An antibody Fv against a SnoaL-like domain

The surface this antibody covers on its target, a SnoaL-like domain-containing protein, spans helices, strands and nearby loops, mixing hydrophobic side chains with charged and polar ones. Every structure and outcome here is computed, and none rests on a binding measurement.

Target sequence: MSAIDVALRFVDRINARDVDGMVALMSERHRFVDSGGEEHVGRERMRQGWEQYFRMVPDYRVEVDESFAAGSIVVLLGTARGTYSRDGTLRPEDAWSTPAAWRAAISGGCVEEWRVYADNEPIRQRMADGPP

Starting Fv: VH: EVQLQQSGAELVRPGALVKLSCKASGFTITNKTIHWVKQRPEQGLEWIGRIDVGTGSTIYDPKFQGKASITADTSSNTAYLQLSSLTSEDTAVYYCARLVELLGFLLLPYWGQGTSVTVSS VL: DIQMTQSPASLSVSVGETVTITCRASENIGYFLAWYQQKQGKSPQLLVYAASILGDGVPSRFSGSGSGTQYSLKINSLQSEDFGNYYCQHPPYYTPWTFGGGTKLEIK

Numbering runs sequentially along each chain. Binder residues always carry VH or VL, and unlabelled residues are the target's. Each mutant is built on and compared with the template, the best design so far.

At the start, CDR-H3 lies against Phe32, His40 and the helix running from Arg45 to Met56, which CDR-L1 and CDR-L2 also touch. CDR-L3 meets Glu121, Arg124 and Met127.

What does VH L102R do in CDR-H3?

Prediction: Binding is much weaker, and the template stays. VH Leu102 rests against Phe32 and His40. Arginine keeps His40 and forms a salt bridge with Asp34, but leaves Phe32, and the antibody shifts, losing contacts with Gln52 and Arg55. The charge pair probably cannot repay the lost hydrophobic packing.

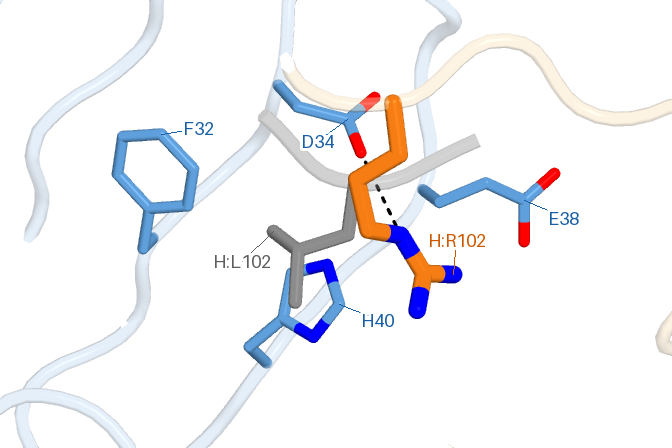
VH L102R near Phe32, Asp34, Glu38 and His40, with the old side chain gray, the new one orange and target residues blue. Dashes in these pictures mark polar contacts in a single prediction; the text counts only contacts that most of the models share.

How does VH L102Y fare together with VL A50S and S52M in CDR-L2?

Prediction: Binding is essentially unchanged, so the template is retained. VH Tyr102 keeps the leucine's partners, adds Met46 and Gly49, and hydrogen-bonds to the Arg45 backbone. VL Ser50 adds a hydrogen bond to Gln52, while VL Met52 trades one for packing. Gains and losses may cancel.

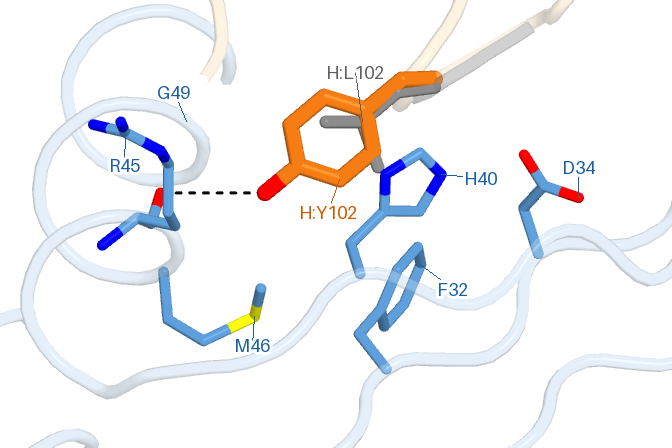
VH L102Y among Phe32, His40, Arg45, Met46 and Gly49.

What follows from pairing VH V100Y in CDR-H3 with VL G30V in CDR-L1?

Prediction: Binding is stronger, and both swaps enter the template. VH Tyr100 lies against Glu38, as valine does. VL Gly30 only grazes Tyr84, whereas valine packs against Tyr84 and Arg86, and VL Asn28 gains a hydrogen bond to the Arg86 backbone. This hold on the target loop is a plausible cause, though neither swap is tested alone.

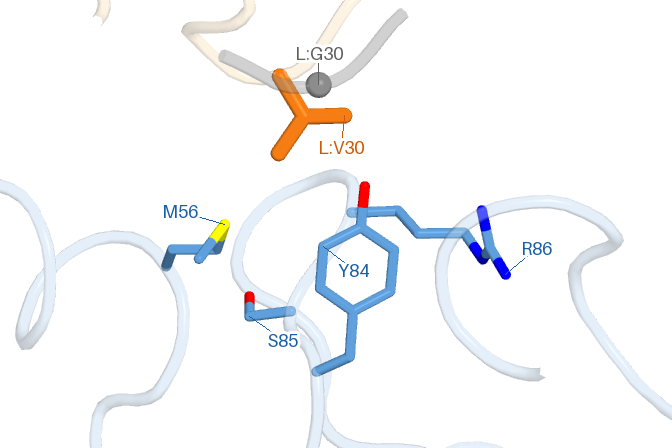
VL G30V beside Tyr84, Ser85 and Arg86.

What is the effect of VH G104L in CDR-H3?

Prediction: Binding is improved, and this mutant becomes the template. Glycine makes no lasting target contact, while leucine reaches Met56, Asn120, Ile123 and Met127. Filling this largely hydrophobic space appears to outweigh losing the salt bridge between VH Glu101 and Arg124.

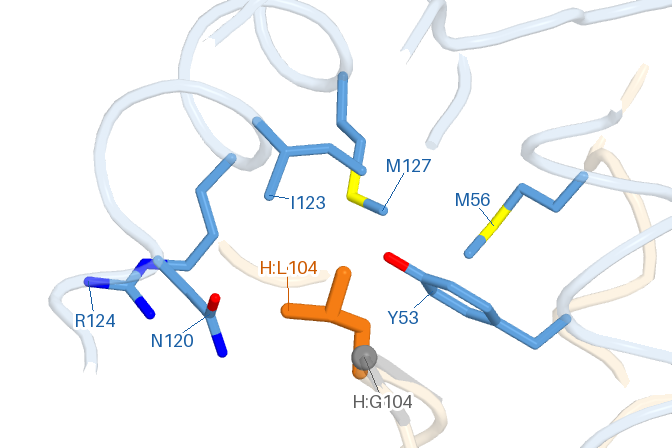
VH G104L among Met56, Asn120, Ile123 and Met127.

How do VH F105Y, VL Y31E and VL Y94R act together?

Prediction: The loss in binding is large, and none is kept. VH Tyr105 adds a hydrogen bond to Gln52. VL Glu31 replaces ring packing on Gln52 and Arg55 with a hydrogen bond and a salt bridge. VL Arg94, in CDR-L3, turns a hydrogen bond with Glu121 into a salt bridge but leaves Arg124. Exposed charge pairs may be poor substitutes for aromatic packing.

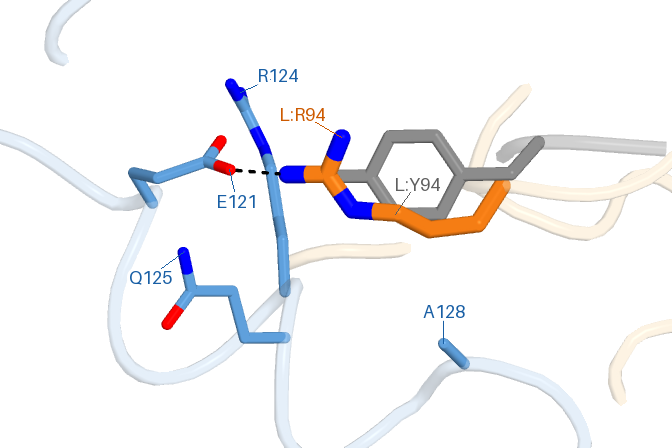
VL Y94R near Glu121, Arg124 and Ala128.

What happens with VH L103M in CDR-H3?

Prediction: Binding is reduced, so leucine stays. Both side chains touch Phe32, Gly49, Trp50 and Tyr53, and the mutant adds a backbone hydrogen bond to Asp34, although VL Asp56 stops packing against Arg45. These contacts do not readily explain the loss; flexible methionine may cost more to hold in place.

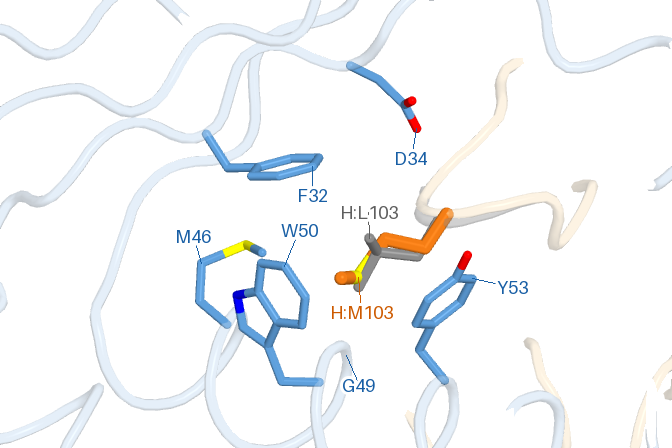
VH L103M among Phe32, Gly49, Trp50 and Tyr53.

What comes of combining VH Y100V, VH L102F and VL L54Q?

Prediction: Binding is stronger, and all three carry forward. VH Val100 is restored and still touches Glu38, while VL Gln54 preserves a backbone hydrogen bond to Gln48. VH Phe102 extends the leucine's contacts with Phe32, His40 and Met46 to Arg45 and Gly49. The broader ring plausibly helps, but its share is not isolated, and the earlier tyrosine mutant reaches similar partners without a net gain.

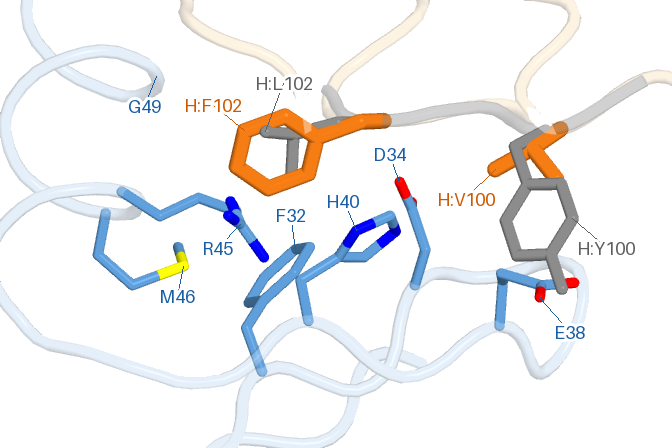
VH L102F and Y100V near Phe32, Glu38, His40, Arg45, Met46 and Gly49.

How does VL I53F in CDR-L2 compare?

Prediction: Binding is weaker, and the swap is dropped. Isoleucine sits against Gln48 and Gly49. Phenylalanine keeps Gln48 but trades Gly49 for Glu51 and Gln52, and VH Phe105 loses Gln52 and Met56. The bulkier ring may disturb how its neighbours meet the helix.

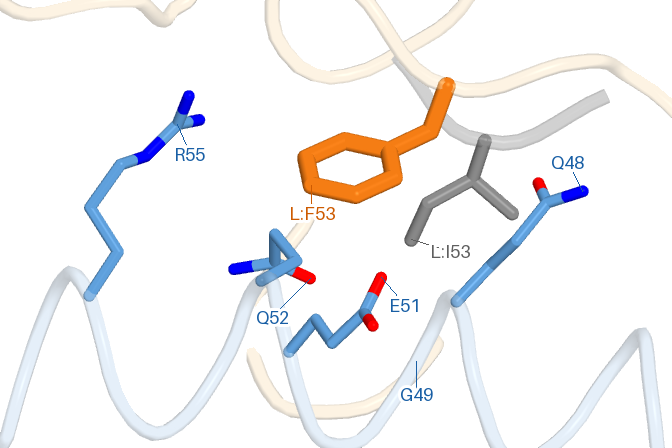
VL I53F beside Gln48, Gly49, Glu51 and Gln52.

What do VH V100Y, VH F105R and VL G55S do as a set?

Prediction: Binding is reduced, leaving the template in place. VH Tyr100 again touches Glu38, and VL Ser55, like glycine, only brushes Arg45. VH Arg105 keeps the ring's partners, Gln52 and Met56, and hydrogen-bonds to Gln52. Hydrogen bonds to Gln48 and Arg124 disappear elsewhere, but no single swap can be blamed.

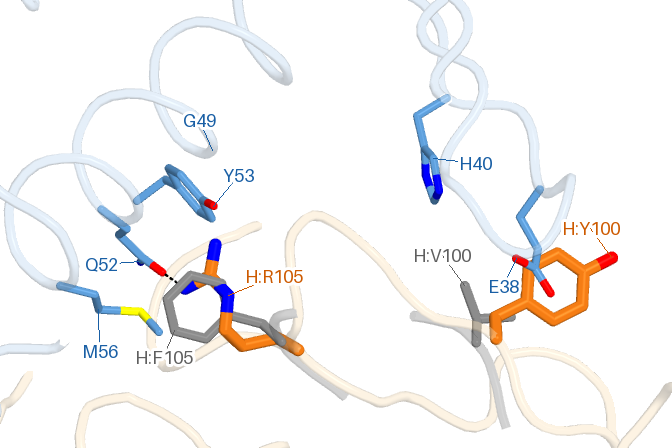
VH F105R and V100Y with Glu38, Gln52 and Met56.

What about VH F105M with VL Y31N and I53L?

Prediction: The result is a loss in binding, and the template stands. VH Met105 keeps Gln52 but loses Met56. VL Asn31 scarcely reaches Gln52, where tyrosine covers it and Arg55, and VL Leu53 keeps Gln48 without Gly49. Thinner packing along the helix is a likely cause.

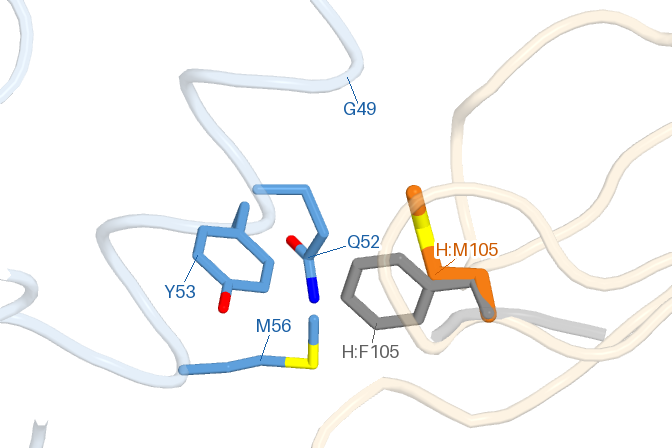
VH F105M near Gln52, Tyr53 and Met56.

How does a mutant carrying VH R98Y, VH L104I and VL Y93I fare?

Prediction: Binding is far weaker, so all three are discarded. VH Tyr98, in CDR-H3, cannot make arginine's salt bridge with Glu38. VH Ile104 holds only Ile123, giving up Tyr53, Met56 and Asn120, perhaps because it branches closer to the backbone. VL Ile93, in CDR-L3, retains Arg124 and Met127. Either VH swap could account for much of the damage.

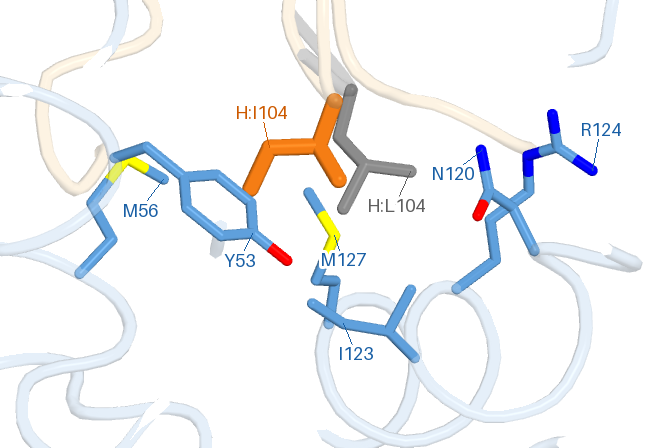
VH L104I among Tyr53, Met56, Asn120 and Ile123.

What does VH F105I do alone?

Prediction: Binding is reduced, and phenylalanine remains. Isoleucine keeps Met56 but loses Gln52, while CDR-L1 loses contacts with Arg55, Tyr84 and Arg86. Hydrophobicity alone seems insufficient here; the ring's shape may also support the neighbouring loop.

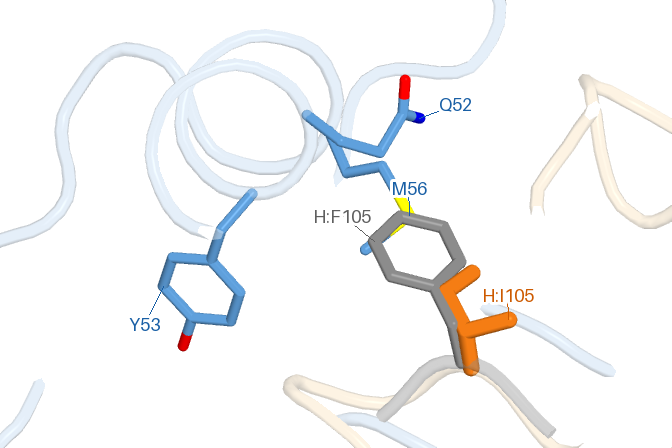
VH F105I beside Gln52, Tyr53 and Met56.

What is the effect of VL I53S?

Prediction: A large loss in binding leaves the template as it is. Serine hardly reaches Gln48 and abandons Gly49, and contacts with His40, Tyr84 and Arg86 vanish elsewhere. Taken with the phenylalanine result, this suggests a site needing a medium-sized hydrophobic side chain.

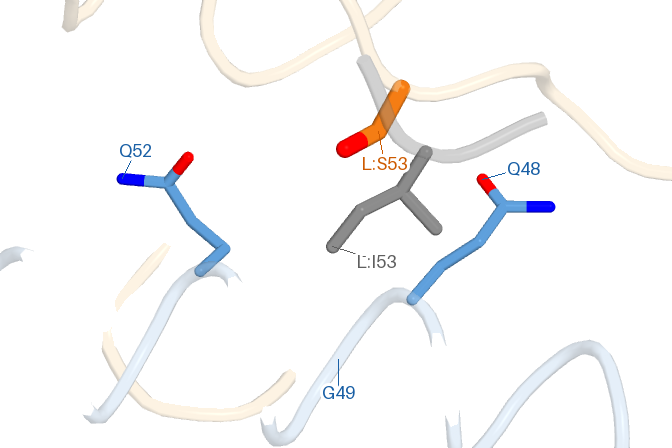
VL I53S near Gln48, Gly49 and Gln52.

What follows from VH F102K, VH F105S and VL S52E?

Prediction: Binding is much weaker, and none carries forward. VH Lys102 touches Glu38 and His40 but leaves Phe32 and the helix, while VH Ser105 makes no lasting contact. VL Glu52 exchanges a hydrogen bond with Gln52 for a salt bridge with Arg55. VH Leu103 also loses Trp50 and Tyr53, so removing both rings probably loosens the hydrophobic core.

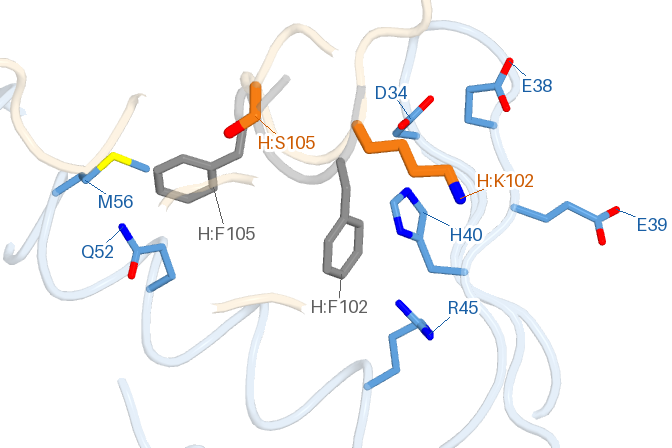
VH F102K and F105S with Glu38, His40, Gln52 and Met56.

How do VH V100T, VL Y31F and VL A51F combine?

Prediction: Binding is weaker, and the template is kept. VH Thr100 still meets Glu38. VL Phe31 retains Arg55 but loses Gln52, which VL Phe51, in CDR-L2, now packs against more than alanine does. VL Ala50 loses its backbone hydrogen bond to Gln52, suggesting that the added bulk unsettles this spot.

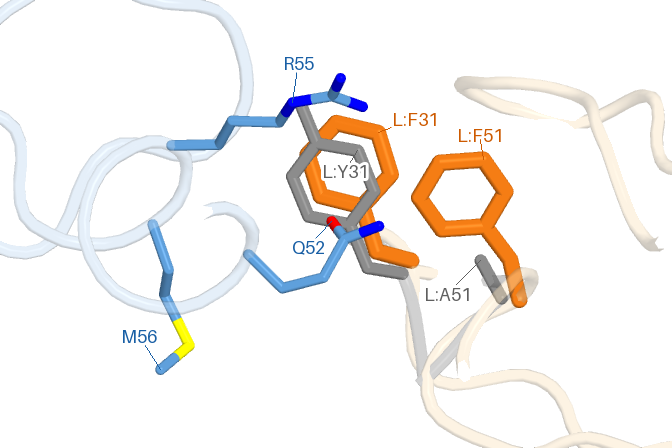
VL Y31F and A51F beside Gln52, Arg55 and Met56.

The best design overall carries VH L102F, VH G104L, VL G30V and VL L54Q. Its predicted binding is much stronger than the starting Fv's, and its interface is modelled with confidence.

Final Fv: VH: EVQLQQSGAELVRPGALVKLSCKASGFTITNKTIHWVKQRPEQGLEWIGRIDVGTGSTIYDPKFQGKASITADTSSNTAYLQLSSLTSEDTAVYYCARLVEFLLFLLLPYWGQGTSVTVSS VL: DIQMTQSPASLSVSVGETVTITCRASENIVYFLAWYQQKQGKSPQLLVYAASIQGDGVPSRFSGSGSGTQYSLKINSLQSEDFGNYYCQHPPYYTPWTFGGGTKLEIK

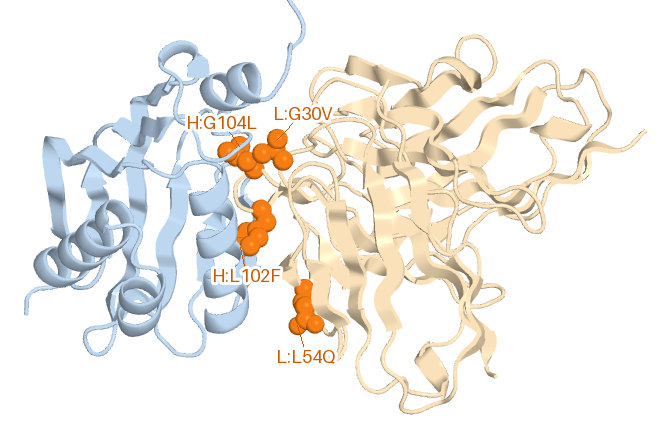
The final complex, with the target pale blue, the binder pale orange and side chains that differ from the start as orange spheres.

The predictions favor a hydrophobic CDR-H3 at the centre of the interface: VH Phe102 over Phe32 and His40, VH Leu103 against Trp50 and Tyr53, VH Leu104 between Met56 and Ile123, and VH Phe105 across Gln52 and Met56. Medium-sized, branched VL Ile53 suits the helix at Gln48 and Gly49. With less direct evidence, they favor VL Val30 against Tyr84 and Arg86, tyrosines at VL 31 and 94, and VH Arg98 paired with Glu38.

The predictions argue against positive charge at VH 102, glycine at VH 104, replacing VH Leu103 or VH Phe105 even with the similar residues tried, and a small polar or bulky aromatic residue at VL 53. Salt bridges gained at the cost of packing repeatedly accompany weaker predicted binding, so this target appears to want well-fitted nonpolar side chains first.